The target is a lipid-binding hydrolase from Chitinophaga, possibly just one domain of it. Its site is a set of strands and loops in which acidic side chains lie beside aromatic and aliphatic ones.

Target sequence: MKKFLPGIAAIAMLLMACGKDSKMPTSNYFSINGQSFSVTYGLLQNYRTDMGELWLSSIPLNDSVSGKVDLIYFEIDTLISGRTYTFYPEDSTGFDRTKYFSEAGYVYSGEIKRGEIDKSIGTVNLDIRSGKLTVNKQGDEYLFDYSLQFGNEQMVNGNYRGKITVTE

The starting design is a helical minibinder of 87 residues: SEEEEHRKKLEELIAFAKEVYEELSEALDELGASEEEKREILEKAYNIAMKYIEKLEKEEISLERAQKQIYKGMLKLYLDFKRKLEE

Modelled complex:
Amino acid sequence: MKKFLPGIAAIAMLLMACGKDSKMPTSNYFSINGQSFSVTYGLLQNYRTDMGELWLSSIPLNDSVSGKVDLIYFEIDTLISGRTYTFYPEDSTGFDRTKYFSEAGYVYSGEIKRGEIDKSIGTVNLDIRSGKLTVNKQGDEYLFDYSLQFGNEQMVNGNYRGKITVTE
Amino acid sequence: SEEEEHRKKLEELIAFAKEVYEELSEALDELGASEEEKREILEKAYNIAMKYIEKLEKEEISLERAQKQIYKGMLKLYLDFKRKLEE
């Protein structure tokens, strides 16, 4: 119940101020068709014998998390500072894990239940066709900038700055 | 023993793959896929499953990673078909 309505004008000004502070994120988002989705948590899942996974998400990801989520991920193993990775399918001749990421996908307005994405809620897209991911590292923070094209000429652009959690 | 643990992981992956394969088949039916469309898509799903079962047998992938890759691969097949229906 909204019990803070002592004055509509004051409430509207307060809401506009809050909206102004968050109306257009300047970092840690991806955008699709003019809509922006905040992704402020980074996770790198390493695997000993296969490609790693970089996850940028609106909530911390782990086996017990549940809730609404926006996220984007890359199948990428190295994070070499100064490198611009391009999309290249892993099965293709000449695949180089220091130059390419082999998959990418996004979810917005989705839901996770105990660490698993519910494919029936929100928008899920795994149809990556081309793209670039630029990686820089400054101290203990990473900077990612990416521009991706999915099927039906769907463009996704985004960035991230922050620490990332590394798990194995 | 390590050999027994490995065999149990392999059995677990095979069971998981069968479950996801069956879920894909049912989801395709719900979207109205013809028998020919289902067979083409499910053949691709089978190949995805076999790829990761073989990797696990060779100890080239963890069980958790193999399960994720099988699920994502079959999800891609479902989403591709659903998208084509919307065209």
């Amino acid at each position: 119940m909204k019990k803070f309505l002592p004055g509509i004008a004051a409430i509207a000004m307060l809401l506009m101020a809050c909206g102004k502070d968050s109306k257009m994120p300047t970092s840690n988002y991806f955008s699709i068709n003019g809509q922006s989705f905040s992704v402020t948590y980074g996770l790198l899942q390493n695997y000993r014998t296969d490609m790693g996974e970089l996850w940028l998400s609106s909530i911390p990801l782990n086996d017990s998390v549940s809730g609404k989520v926006d996220l984007i991920y890359f199948e990428i193993d190295t994070l070499i500072s100064g490198r611009t990775y391009t999309f290249y399918p892993e099965d293709s001749t000449g695949f180089d894990r220091t130059k390419y990421f082999s998959e990418a996908g996004y979810v917005y307005s989705g839901e996770i239940k105990r660490g698993e994405i519910d494919k029936s809620i929100g928008t899920v897209n795994l149809d990556i066709r081309s793209g670039k991911l630029t990686v820089n590292k400054q101290g203990d923070e990473y900077l990612f900038d990416y521009s991706l094209q999915f099927g039906n000429e769907q463009m996704v652009n985004g960035n991230y700055r922050g620490k990332i959690t590394v798990t194995e | 023993s390590e050999e027994e643990e490995h065999r149990k992981k392999l059995e677990e992956l095979i069971a998981f793959a069968k479950e996801v394969y069956e879920e894909l088949s049912e989801a395709l039916d719900e979207l109205g896929a013809s028998e020919e469309e289902k067979r083409e898509i499910l053949e691709k799903a089978y190949n995805i499953a076999m790829k990761y079962i073989e990797k696990l047998e060779k100890e080239e992938i963890s069980l958790e990673r193999a399960q994720k890759q099988i699920y994502k691969g079959m999800l891609k097949l479902y989403l591709d078909f659903k998208r084509k229906l919307e065209e």

The binder's third helix runs from the target's Y47 and D50, across E53, E75 and E103, to V124 and L126. However plausible they look, the structures and binding effects described here are computed rather than measured. Each step modifies the incumbent, the best design so far, and is compared with it.

## Step 1: E60F, I61E and K72A

The binder's loop residues E60 and I61 only graze the target near T49, while its K72, on helix 3, forms salt bridges with target E53, E75 and E103. Together, the substitutions produce far looser predicted binding, and no reliable pose emerges. Losing the lysine's bridges is a plausible cause, but the loop changes may share the blame.

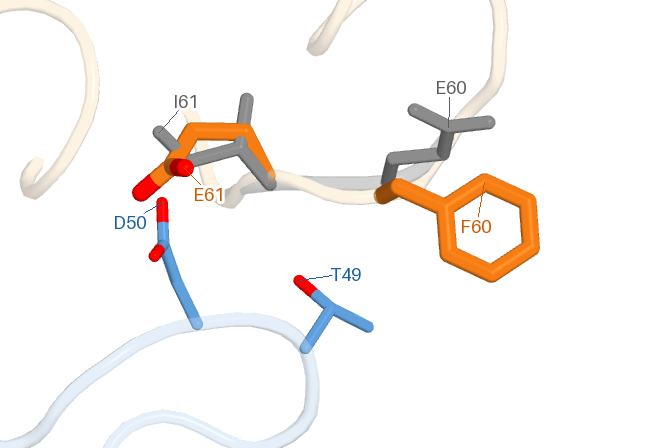
E60F and I61E are overlaid on the starting pose near target T49 and D50, with old side chains gray, new ones orange and target residues blue. In every panel, a dashed line is a polar contact in that particular model; only those that persist from model to model count as bonds in the text.

## Step 2: L79Q

Binder L79, on helix 3, rests against target V124 and L126. The binding outlook for L79Q is likely strongly negative. The variant cannot be placed with confidence, perhaps because a polar amide covers this hydrophobic patch poorly.

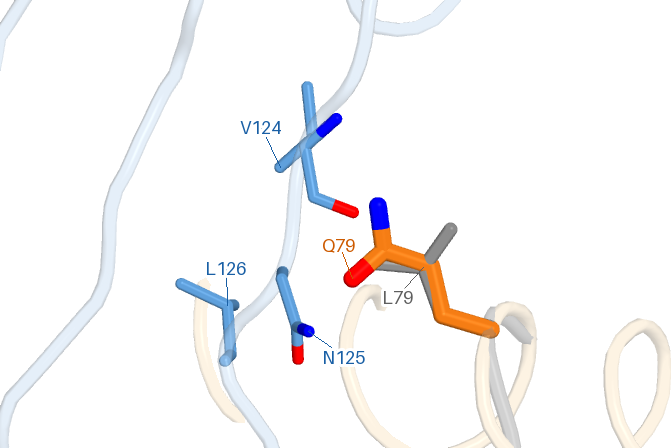
L79Q is overlaid on the starting pose beside target V124, N125 and L126.

## Step 3: R65E

Binder R65, early in helix 3, lies against target Y47 and pairs with D50, E53 and E75. The modelled grip of the R65E variant loosens sharply. No convincing complex forms, probably because the acidic cluster repels the new carboxylate.

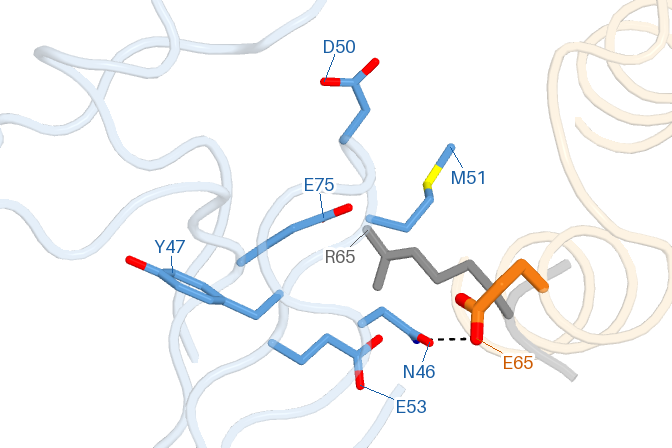
R65E is shown with target Y47, D50, E53 and E75.

## Step 4: Q69K

One turn along, binder Q69 scarcely reaches target E53, E75 and E103. Under Q69K, predicted affinity moves far upward. The lysine bridges to target E75 and E103, apparently using charge that glutamine leaves unmatched. Binder K76 also gains a bridge to target D127. Q69K is carried forward.

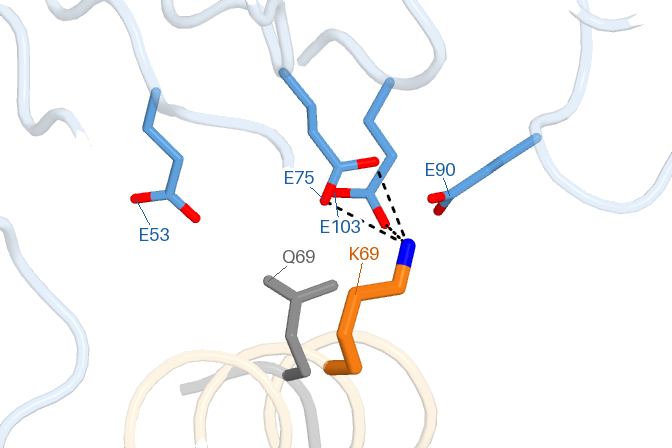
Q69K is shown with target E53, E75, E90 and E103.

## Step 5: K69R

Arginine replaces the binder's new lysine, the partner of target E75 and E103. With K69R, the computed association seems to deteriorate. Arginine pairs with target E75 and E90, the pose shifts, and binder K72 loses its bridge to target E103. Since the charge is unchanged, side-chain shape and reach probably matter.

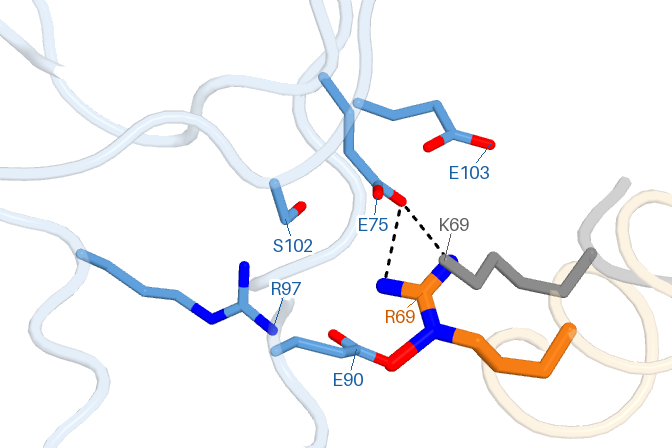
K69R appears among target E75, E90 and E103.

## Step 6: E64K, R65M and Y71H

On helix 3, binder E64 leans on target Y47, and binder Y71 on target F4. Binder R65 now bridges to target D50, E75 and E90. Against the incumbent, this trio produces much looser predicted binding. Methionine touches target Y47 and D50, lysine only skims Y47, and histidine finds no lasting partner. The lost arginine bridges are a likely factor, though their effect is not isolated.

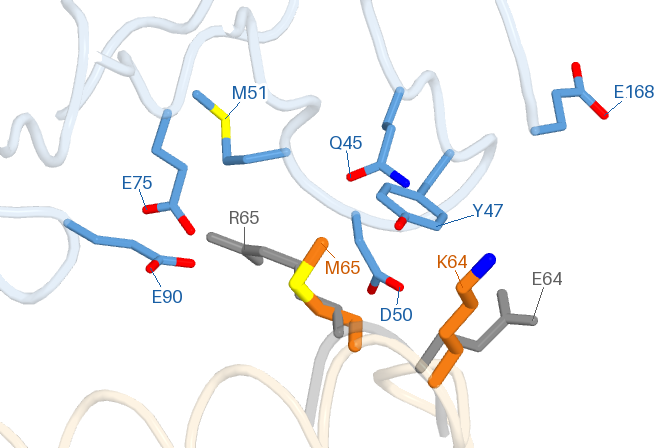
R65M and E64K appear with target Y47, D50, E75 and E90.

## Step 7: E19D

Binder E19, on helix 1, has no stable contact with the target. The predicted binding outlook for E19D is neutral. Aspartate makes none either, which probably explains the indifference, and the incumbent stays.

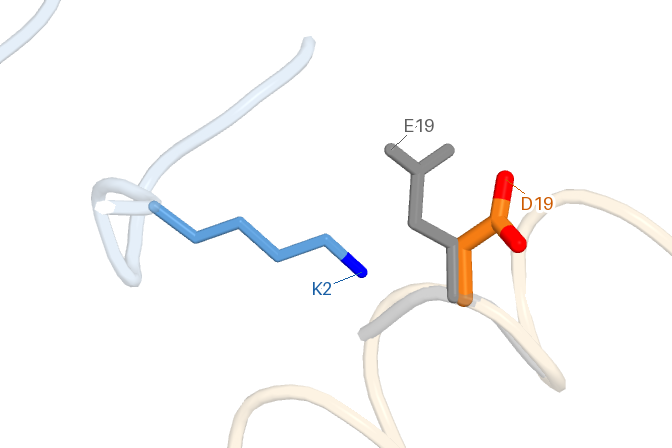
E19D is drawn with target K2.

## Step 8: L75I

Binder L75, on helix 3, nestles against target K119 and L126. The L75I variant's grip is predicted to loosen. Isoleucine keeps both partners and adds target F4, but binder L79 loses touch with target L126. Branching close to the backbone may disturb the neighbouring packing.

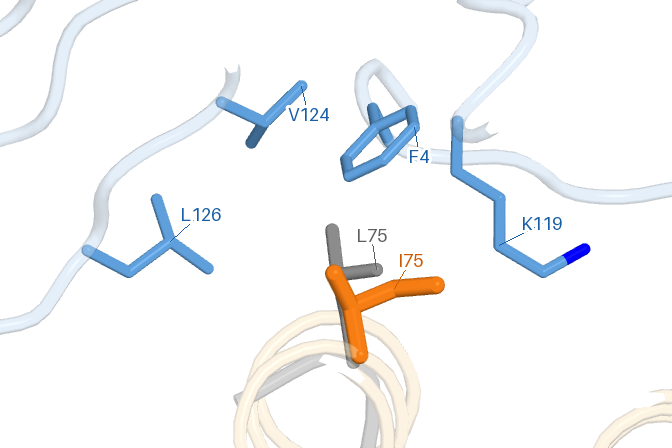
L75I is shown among target F4, K119, V124 and L126.

## Step 9: Q67W

Although on helix 3, binder Q67 does not consistently meet the target. Under Q67W, computed affinity hardly moves. Tryptophan merely brushes target P6, presumably burying too little surface to matter, and is not kept.

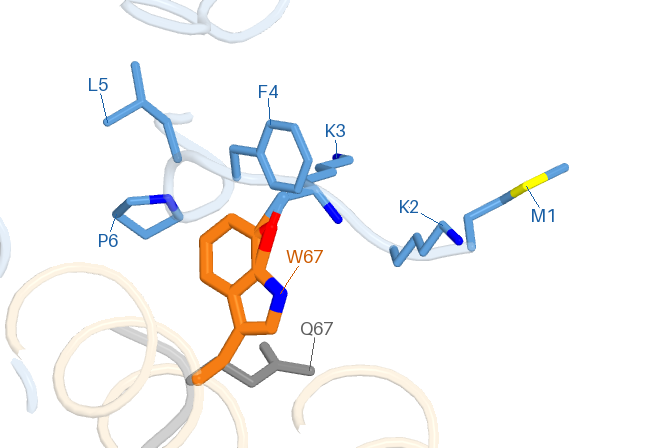
Q67W is drawn with target residues M1 through P6.

## Step 10: E40K, E64R and D80N

Binder E40, on helix 2, has no regular target partner. On helix 3, E64 touches target Y47, and binder D80 sits near the like-charged target D127. With these substitutions, the modelled association seems to weaken. Arginine still touches target Y47, asparagine removes the close pairing of acids, and lysine stays out of contact. These contacts do not explain the decline.

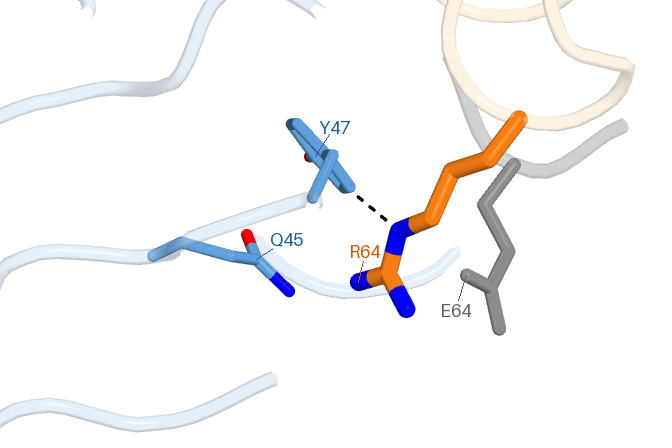
E64R is shown beside target Q45 and Y47.

## Step 11: Q67K, K72M and R83E

Binder Q67 is unengaged, while K72 bridges to target E53 and E103 and lies against Y73. Binder R83, late in helix 3, grazes target D127 and N152. The combination produces roughly equivalent predicted binding and is not adopted. Methionine contacts target Y73 and L126, glutamate hydrogen-bonds to target N152 despite nearby D127, and the new lysine stays free. Hydrophobic packing may offset the lost bridges, or the substitutions may cancel one another.

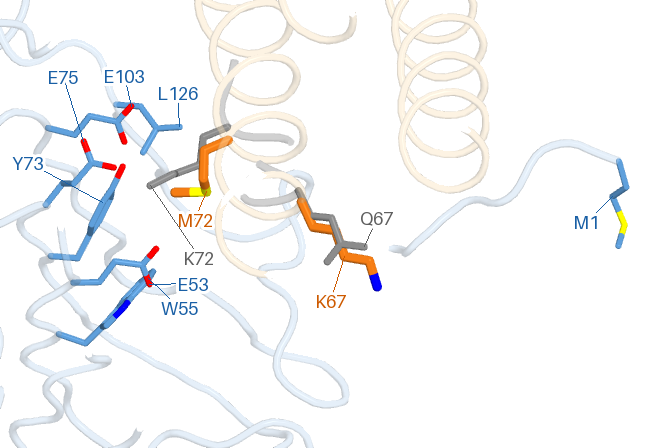
K72M and Q67K appear with target E53, Y73, E103 and L126.

## Step 12: K72Y

Binder K72, with its contacts to target E53, Y73 and E103, now changes alone. The computed binding outlook is strongly negative. Tyrosine only skims target W55, Y73, K119 and L126, and the binder shifts position. The rigid ring seems to sacrifice the bridges without settling in as flexible methionine can.

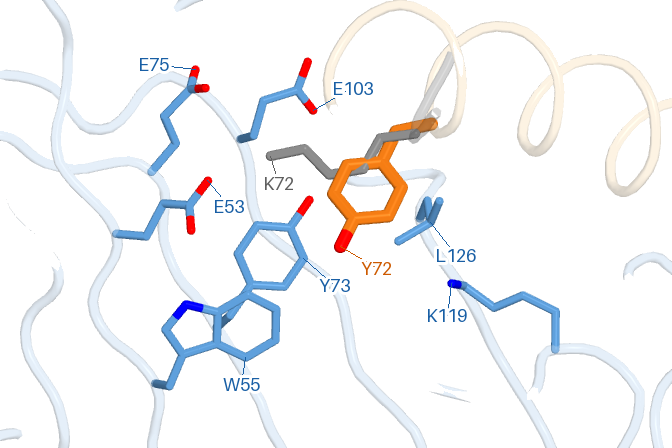
K72Y is shown among target E53, W55, Y73, E103, K119 and L126.

## Step 13: R83W

Binder R83 makes only glancing contact with target D127 and N152. The predicted grip of the R83W variant loosens. Tryptophan lies against target N125, and the contacts offer no clear reason for the loss. Charge alone is a doubtful explanation, since step 11 accommodates glutamate here.

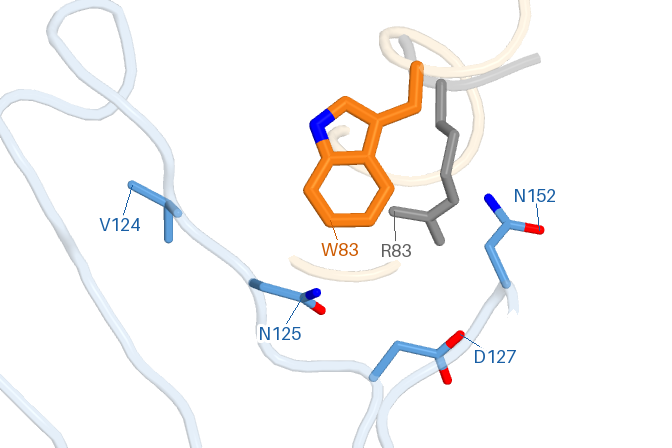
R83W is drawn with target V124, N125, D127 and N152.

## Step 14: R65N

Binder R65 presses against target D50 and M51 and bridges to D50, E75 and E90. Under R65N, expected affinity drops steeply, leaving no dependable pose. Even a neutral replacement fares badly, suggesting that arginine's charge and reach actively anchor the helix.

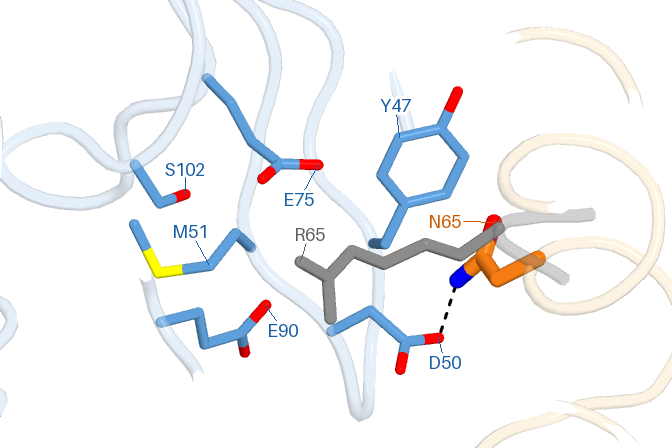
R65N appears with target D50, M51, E75 and E90.

## Step 15: K69E

This substitution reverses the charge of binder K69, which pairs with target E75 and E103. With K69E, the modelled association seems to deteriorate severely. The binder has no credible placement, consistent with repulsion replacing attraction.

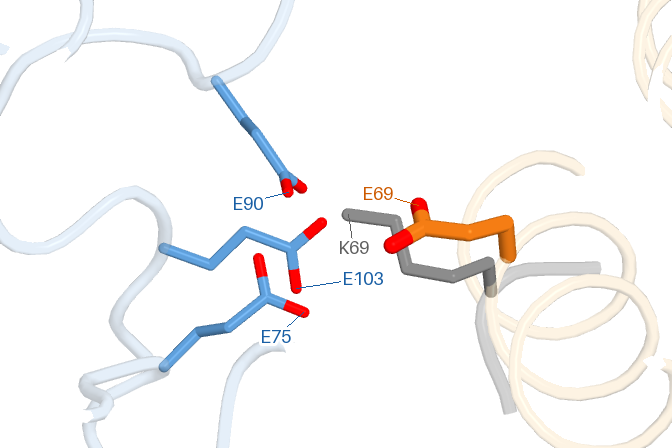
K69E is shown with target E75, E90 and E103.

## Step 16: A27D

Binder A27, on helix 1, just reaches target K119. Compared with the incumbent, A27D produces tighter predicted binding. Aspartate forms a salt bridge with that lysine, as does binder E23, likely giving helix 1 a foothold of its own. A27D joins Q69K in the incumbent.

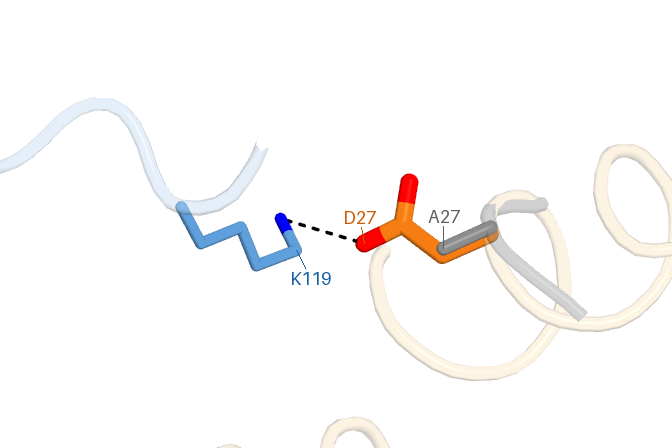
A27D is drawn beside target K119.

## Step 17: K68D

Binder K68, on helix 3, touches target K3, hydrogen-bonds to Q45 and Y47, and bridges to E53. The predicted binding outlook for K68D is negative. Aspartate sits close to target E53 and E75, so repulsion probably compounds the loss of the lysine's bonds.

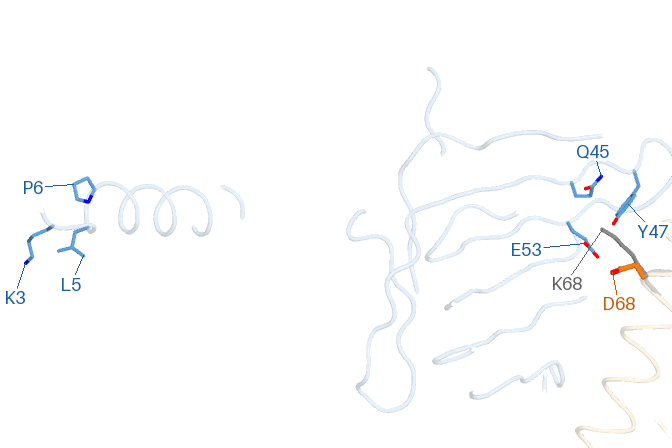
K68D appears with target K3, Q45, Y47 and E53.

## Step 18: K55R, K68Q and L79Y

Binder K55, on helix 2, has no persistent partner. Binder K68 engages target K3, Q45, Y47 and E53, and binder L79 covers target V124 and L126. This variant's modelled grip tightens, and it becomes the incumbent. Arginine bridges to target D91, glutamine hydrogen-bonds to target Y47, E53 and the F4 backbone, and tyrosine rests on target V124. Binder R65 and K72 also regain bridges to target E53 and E75, respectively. No single substitution can be credited.

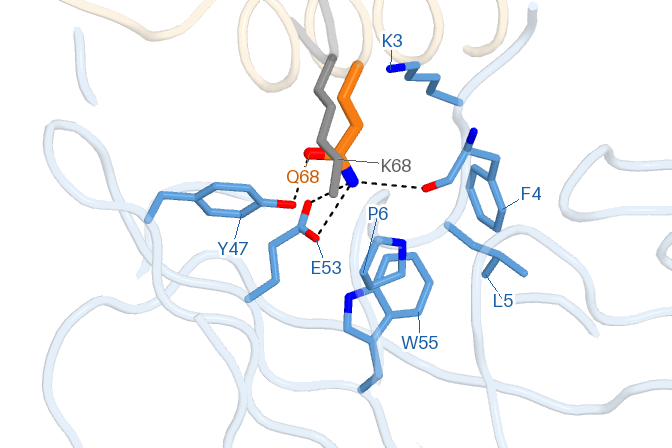
K68Q is shown with target F4, Y47 and E53.

## The resulting design

The best design carries A27D, K55R, K68Q, Q69K and L79Y. Its interface is confidently modelled, and it is predicted to bind far better than the start.

Final sequence: SEEEEHRKKLEELIAFAKEVYEELSEDLDELGASEEEKREILEKAYNIAMKYIERLEKEEISLERAQQKIYKGMLKLYYDFKRKLEE

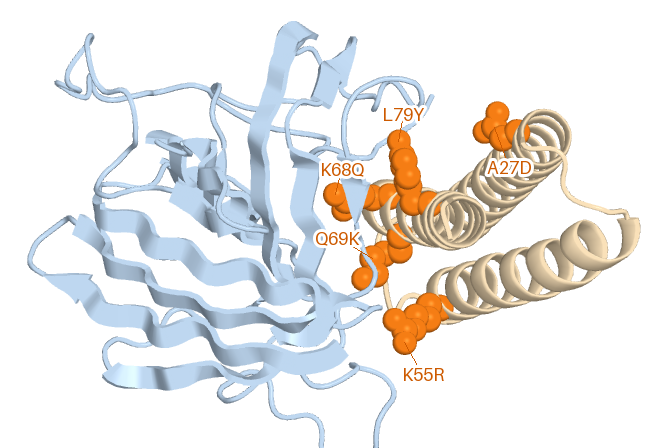
The whole complex shows the target in pale blue and the binder in pale orange, with side chains changed from the start as orange spheres.

## What this target wants

The predictions favor a helix that presents positive charge to target D50, E53, E75 and E103, with arginine at binder position 65 and lysines at 69 and 72. Methionine at 72 is tolerated in one combination. Binder position 68 suits a hydrogen-bond donor, lysine or glutamine. Farther along, the binder's leucine at 75 and leucine or tyrosine at 79 cover the patch around target V124 and L126. At the edges, aspartate at binder position 27 complements target K119, and arginine at 55 may help through target D91.

On the binder, the predictions argue against acids at 65, 68 or 69 and against neutral amides at 65 or 79. They also disfavor the bulky rings of K72Y and R83W, and even the conservative-looking K69R and L75I.